# Editing a minibinder against a Dyadobacter BppU N-terminal domain-containing protein

The target is a BppU N-terminal domain-containing protein from Dyadobacter, possibly just one domain of it.

Target sequence: MPTSTTGPATGLDINVYRGDTMERFIQIKRNGVEEQLSDHQFRMQVRSASVVIIELTTDPNGGITFEQTPGGVLALVIDAAKMSTLNPGTYQFDMQQTYAVTGKVKTRFRGTCTITDDVTKPLS

Starting binder: NLDEDGDSVTIFLFHYIERDGKRYPIPEYMPLSKKELRRFLRRKLPGASEKELEKAFKKSWRINQ

Computed backbone of the complex, before any changes:
């Protein structure tokens, strides 16, 4: 029956059409309380096997920002121009959280990112 | 799920539907039929017109495939 684990959250699936802006939101709570995001940095990599095809970070212009309301919410954004450069397919991703005080790194969650081709393609 | 330090950490993935300058969070975790999604959105967007509901459905269906 149930086994207690300390592994990352799994089963998060992001679906996006090639050429659309990808915009998704993730709220993180710790013991029922919205995570204090300013204490952390986040990095998300989407991979085909060992090859990183997308990287989002909380660095300036890195594609991850913090929402002010509600708290504990990460906004993940890949603009349409970048999305248009990606090959369709289903890829694996994880997100790492780095604690500012200790430098500890924790894989917080993982899942799949599925990029689907548009029916109508942009003119070349 | 528990952190290695024993903390309970929960993750909620969602997108927004905008209506009249307000944002409504819509979870991305339920495999719904078209009929079920339309019913769900009607509950989440009380008082929405049929045009508003169709716009929200088109966005959420595209996302929740």
């Amino acid at each position: 029956m149930p086994t207690s684990t300390t592994g990352p959250a799994t089963g998060l699936d992001i679906n996006v059409y090639r050429g659309d802006t990808m915009e998704r939101f993730i709220q993180i709570k710790r013991n029922g309380v919205e995570e204090q995001l300013s204490d952390h940095q986040f990095r998300m990599q989407v991979r085909s096997a060992s090859v990183v095809i997308i990287e989002l970070t909380t660095d300036p212009n890195g594609g991850i920002t913090f929402e002010q309301t509600p708290g504990g919410v990460l906004a993940l954004v890949i603009d349409a121009a970048k999305m248009s450069t990606l090959n369709p397919g289903t890829y694996q991703f994880d997100m790492q959280q780095t604690y500012a005080v200790t430098g500890k790194v924790k894989t917080r969650f993982r899942g799949t990112c599925t990029i689907t081709d548009d029916v109508t393609k942009p003119l070349s | 799920n528990l952190d290695e330090d024993g903390d309970s950490v929960t993750i909620f993935l969602f997108h927004y539907i905008e209506r009249d300058g307000k944002r409504y969070p819509i979870p991305e975790y339920m495999p719904l039929s078209k009929k079920e999604l339309r019913r769900f959105l009607r509950r989440k967007l009380p008082g929405a017109s049929e045009k508003e509901l169709e716009k929200a459905f088109k966005k959420s269906w595209r996302i929740n495939q």

All structures and effects described here come from computational prediction rather than measurement, so real binding may differ.

## D3W/V9E

Binder D3 forms salt bridges with target R30 and R108 and hydrogen-bonds to Y99, while binder V9 rests against both arginines. Carrying D3W/V9E, the binder is predicted to attach less firmly, so the starting sequence remains the working design. E9 takes over the salt bridges but sits near target E35, and W3 only grazes R30. Charge repulsion may make this a poor trade.

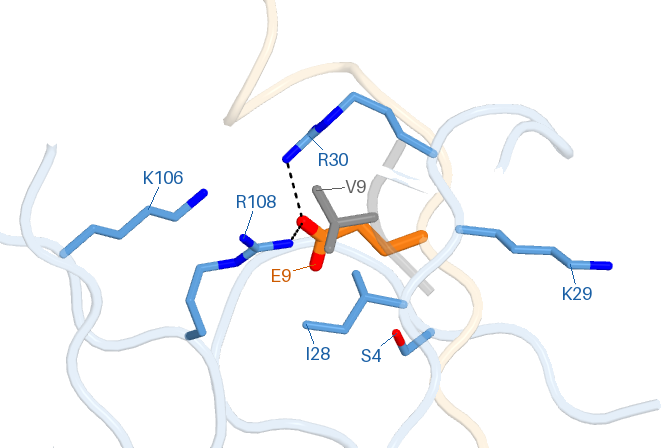
V9E near target R30 and R108, with the old side chain gray, the new one orange and target residues blue. In every panel, a dashed line is a polar contact in that particular model; a bond that most other predictions lack is treated as absent in the text.

## L2N/E28W/R62V

Binder L2 makes only glancing contacts, E28 pairs with target R24, and binder R62 lies against target Y17 while bridging to D20 and D118. One would expect this variant to bind more weakly than the working design. W28 meets target I14 and R24, but N2 adds little and V62 has no lasting partner. The lost salt bridges probably outweigh the new packing.

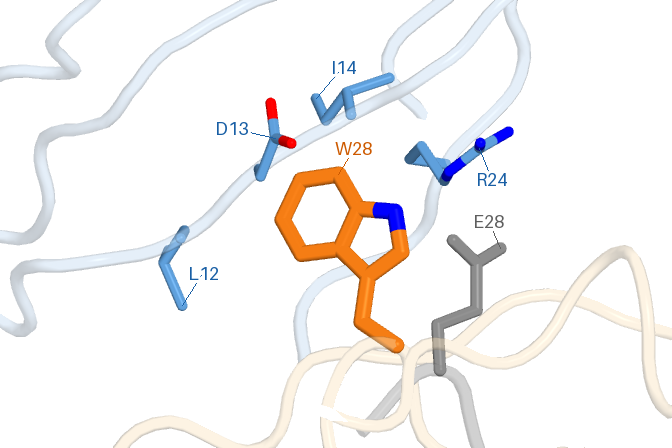
E28W beside target I14 and R24.

## L2M/T10V/F14H

Besides the loosely engaged L2, this changes binder strand residues T10 and F14, whose backbones pair with target K29 and F25. The F14 ring also contacts target F25 and V73. The modelled interaction is strongly disfavoured, and no reliable bound arrangement emerges. Putting a more polar histidine against that hydrophobic patch is a plausible cause, though it is not isolated.

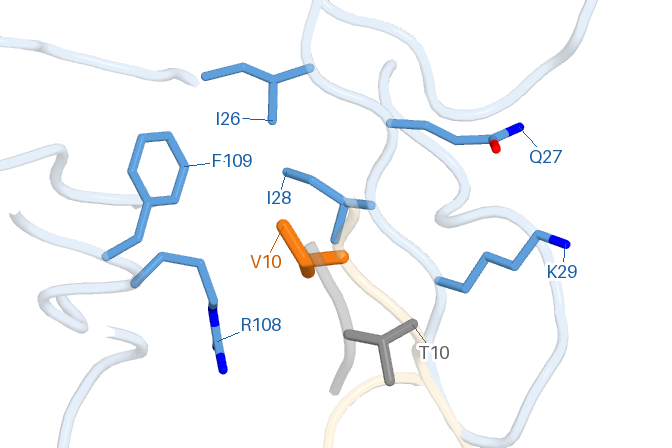
T10V overlaid on the earlier pose, near target Q27, I28 and K29.

## S8N/V9W

Binder S8 hydrogen-bonds through its backbone to target N31, and V9 touches target R30 and R108. What this variant does to predicted binding is reduce it. N8 keeps the backbone bonds and W9 also reaches target I28, E35 and Q97, but the binder moves and its D3 loses the bridge to R30. Accommodating the bulky ring may cost more than it returns.

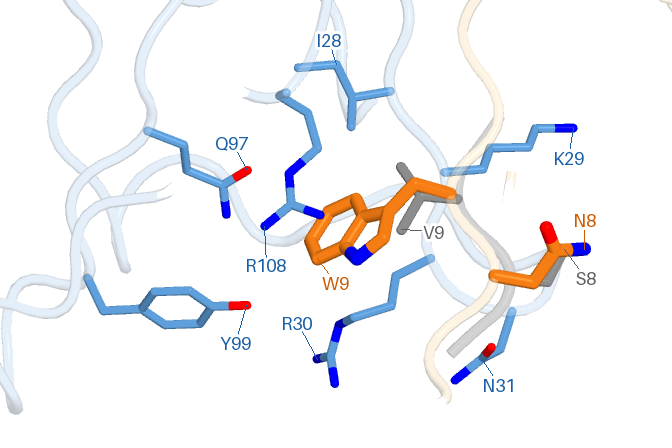
S8N/V9W among target I28, R30, N31, Q97 and R108.

## L13F/R23E

Binder L13 nestles against target I14 and I26, and binder R23 pairs with target E67. The computed result is a large loss in binding, with no dependable placement on the target. Phenylalanine may crowd the leucine's site, glutamate may be repelled by E67, or both.

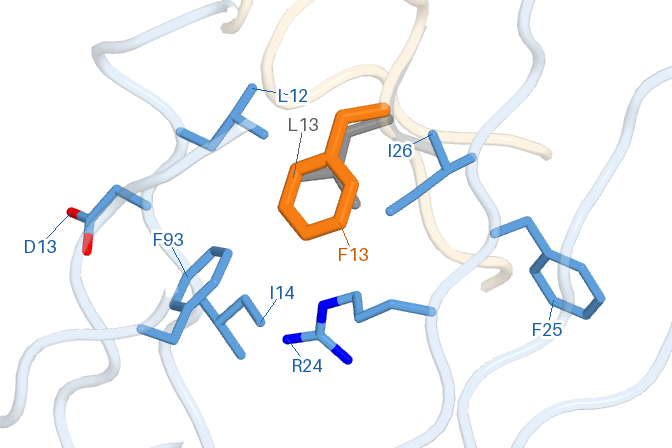
L13F near target I14, R24 and I26.

## F12Y/Q65R

Binder F12 contacts target Q27 through packing and backbone bonding, while the terminal Q65 brushes target N15. With these edits, the binder is expected to attach about as firmly, so neither is kept. Y12 retains the backbone bond and R65 remains peripheral, suggesting that the backbone matters more than ring packing at position 12.

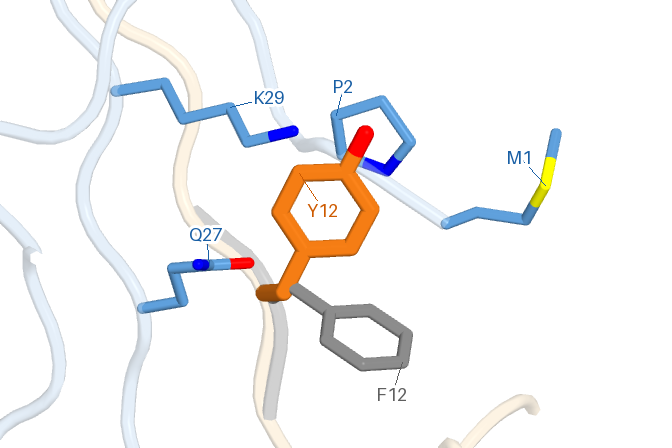
F12Y beside target Q27 and K29.

## E4V/Y16L

Binder E4 forms a salt bridge with target K104, and Y16 leans on target F25. One would expect this variant to bind far more weakly. Its position on the target is uncertain, so the cause can only be inferred: it removes a charge pair and an aromatic contact together.

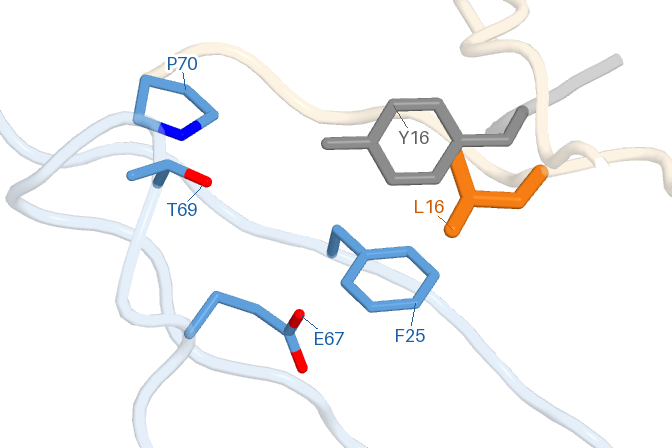
Y16L near target F25 and P70.

## T10Q/N64R

Binder T10 pairs its backbone with target K29, while N64, in the second helix, has no stable contact. Under this variant, the predicted interaction is favoured, and both edits enter the working design. Q10 preserves the strand pairing, and R64 gains a backbone hydrogen bond with target N15. Binder F12 and L13 also pick up target K29 and R24, respectively. Closer seating may explain the gain, but either edit could be responsible.

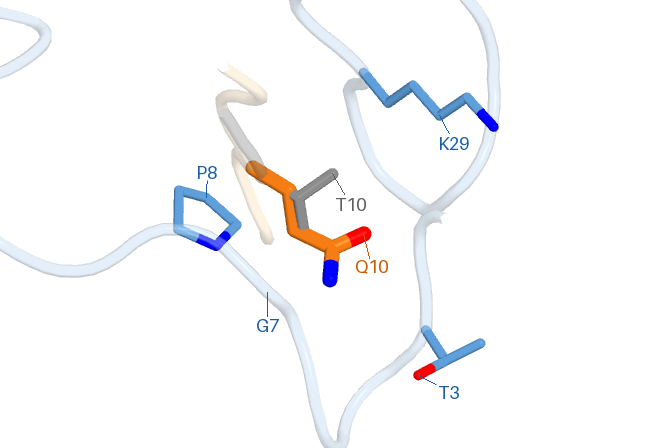
T10Q near target T3 and K29.

## F12W/R62H

Binder F12 now lies against target Q27 and K29, and R62 still engages target Y17, D20 and D118. The effect on computed binding is a reduction. W12 adds a hydrogen bond to Q27 and H62 touches target N15 and Y17, but both salt bridges vanish. As with R62V, leaving the two aspartates without their binder partner is the likely cost.

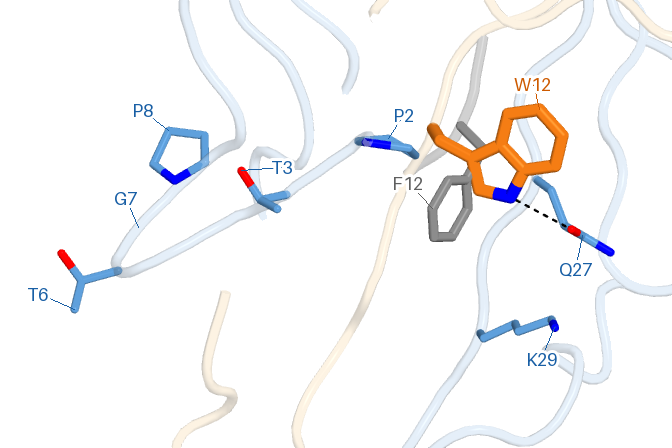
F12W beside target P2, Q27 and K29.

## L2D/F12H/Y29N

Binder L2 has no persistent partner here, F12 contacts target Q27 and K29, and Y29 skims target M1. Predicted binding is roughly at parity, so the working design stands. D2 reaches target Y99, H12 keeps its backbone bond, and N29 stays marginal. Position 12 again seems tolerant.

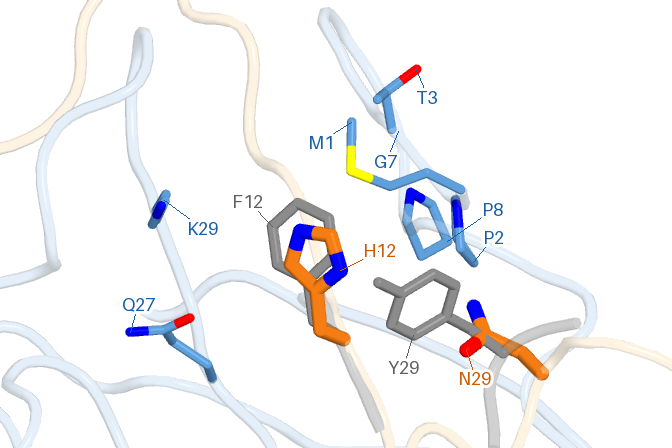
F12H/Y29N near target M1, P2 and Q27.

## L13M/Q65M

Binder L13 sits among target I14, R24 and I26, while Q65 makes only light contacts. Carrying both methionines, the binder is predicted to hold less firmly. M13 keeps the same neighbours, M65 disengages, and binder V9 loses target R30 and R108. Branched leucine may fit better, although the contacts at position 13 do not show why.

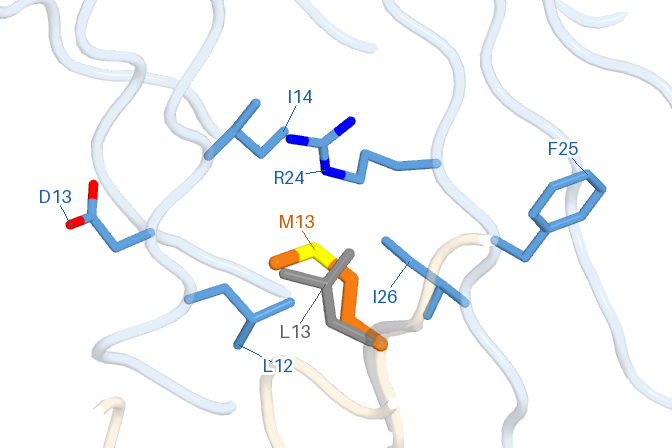
L13M among target I14, R24 and I26.

## D3Y/I11Y

Binder D3 currently lacks a stable contact, whereas I11 fits against target L12, I28 and F109. One would expect this variant to bind about as tightly, and it is not carried forward. Y3 stays free, while Y11 adds target A9 and I26 and a hydrogen bond to R108. Binder V9 loses R108, perhaps offsetting those additions.

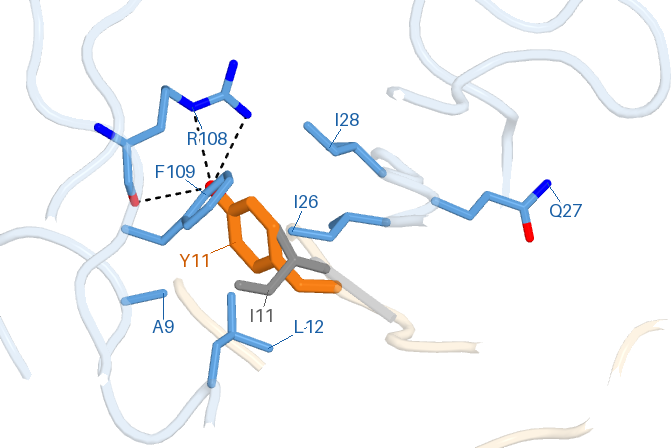
I11Y among target L12, I28, R108 and F109.

## F12V/R19K/E28I

Binder F12 touches target Q27 and K29, R19 has no regular partner, and E28 bridges to target R24. The modelled interaction is favoured, and all three edits join the working design. V12 keeps only the backbone bond, K19 remains unengaged, and binder I28 hardly reaches R24. The contacts do not explain the gain, though valine's preference for strands could contribute.

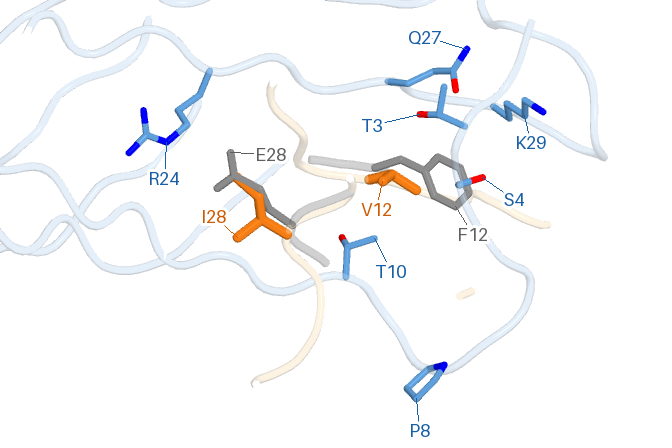
F12V/E28I near target R24, Q27 and K29.

## E4K/P31G

Binder E4 sits at the fringe of target K104 and K106, and P31 is a loop residue without lasting target contact. What this pair does to expected binding is lower it. Neither new residue engages, the binder shifts, and its D7 loses packing with target N31. A lysine may be unwelcome near that positive patch.

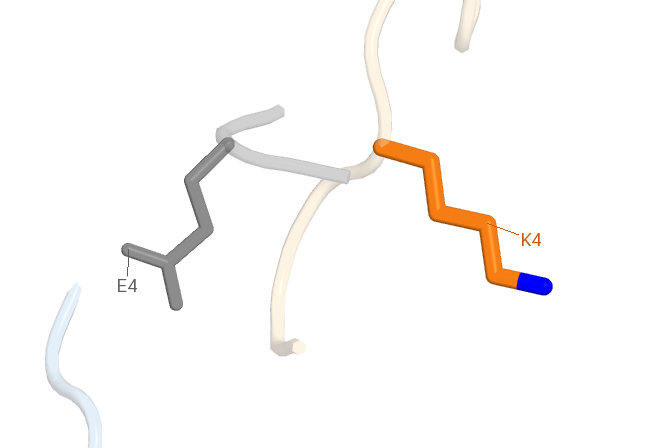
E4K with the old binder overlaid on the new pose and no target residue close enough to draw.

## F14L/Y16F

Binder F14 covers target F25, Q27 and V73, with Y16 also against F25. The predicted result is a large loss in binding. The binder repositions, L14 retains only F25, and F16 touches target F25 and P70. Leucine probably covers this patch too poorly, although the missing tyrosine hydroxyl could also matter.

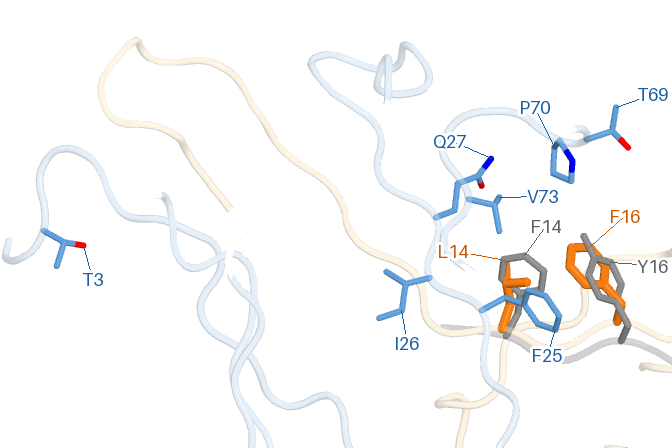
F14L/Y16F near target F25, Q27, P70 and V73.

## S8V/Q10T/Y29L

Binder S8 and Q10 make backbone bonds with target N31 and K29, and Y29 now rests on target T5. With these edits, the binder is expected to attach with similar firmness, leaving the working design unchanged. The pose moves and L29 loses its contact, but the backbone bonds survive, which may explain the tolerance.

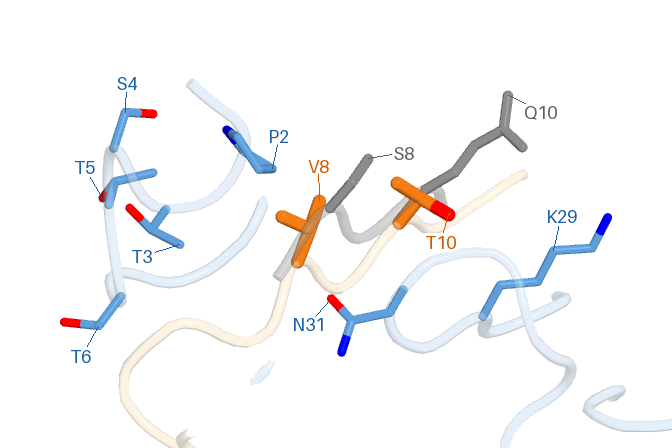
S8V/Q10T beside target K29 and N31.

## I11K/F14L

Binder I11 contacts target I28 and F109, and F14 contacts target F25, Q27 and V73. One would expect much weaker binding from this variant, which has no trustworthy bound pose. Burying lysine among hydrophobic residues is probably costly, but F14L appeared in another large loss, so I11K cannot take sole blame.

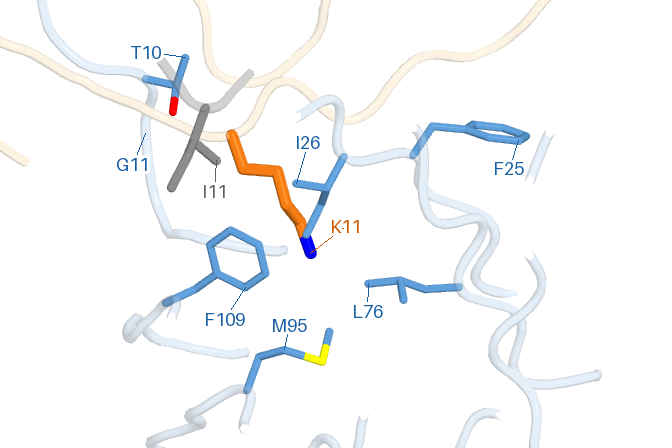
I11K overlaid on the earlier pose, near target I26, M95 and F109.

## M30P/P31G

Neither of these binder loop residues holds a contact with the target. Together, the edits improve predicted binding, and both are kept. P30 and G31 remain unengaged, but binder D3 and D5 gain salt bridges with target R108 and K106, respectively, and binder V9 regains R108. The effect is presumably indirect, through loop shape. P31G fared worse alongside E4K, so glycine alone cannot be credited.

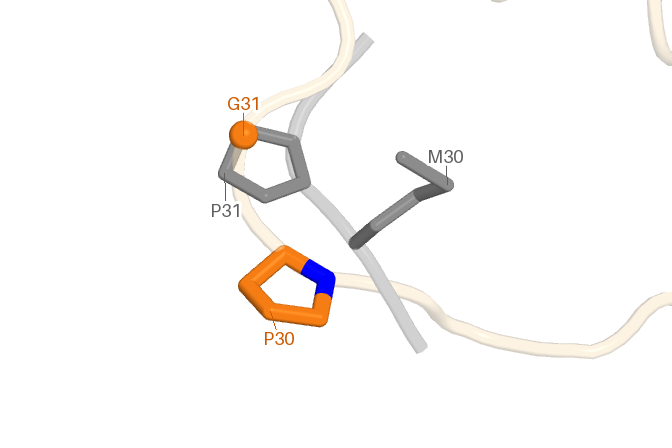
M30P/P31G, with no target residue close enough to draw.

## The resulting design

The overall best design carries T10Q/F12V/R19K/E28I/M30P/P31G/N64R. It is predicted to bind far better than the starting binder, with a confidently modelled interface.

Final sequence: NLDEDGDSVQIVLFHYIEKDGKRYPIPIYPGLSKKELRRFLRRKLPGASEKELEKAFKKSWRIRQ

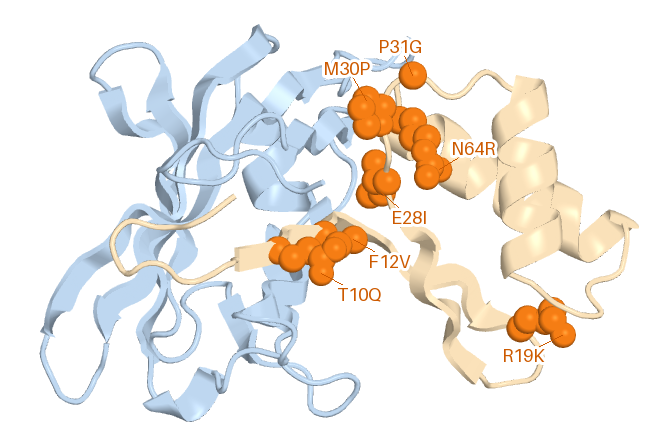
The final complex, with the target pale blue, the binder pale orange and side chains that differ from the start as orange spheres.

## What this target wants

The predictions favour a binder strand and adjoining loop whose positions 8, 10, 12 and 14 pair with the backbone of target N31, K29, Q27 and F25. The first three accept varied side chains. Binder F14 and Y16 are best left as the aromatic pair over target F25. Leucine suits position 13, against target I14 and I26, and isoleucine or tyrosine suits position 11, against target I28 and F109.

Around that core, they favour complementary charges: an acidic binder loop (D3, E4, D5, D7) facing target R30, K104, K106 and R108, binder R23 facing target E67, and binder R62 facing target D20 and D118.

Since the edits came in groups, individual warnings are inferences. The predictions argue against reversing those charges, replacing binder L13, F14 or R62, putting lysine at 11, or placing glutamate or tryptophan at 9. Extra contacts alone do not reliably improve predicted binding.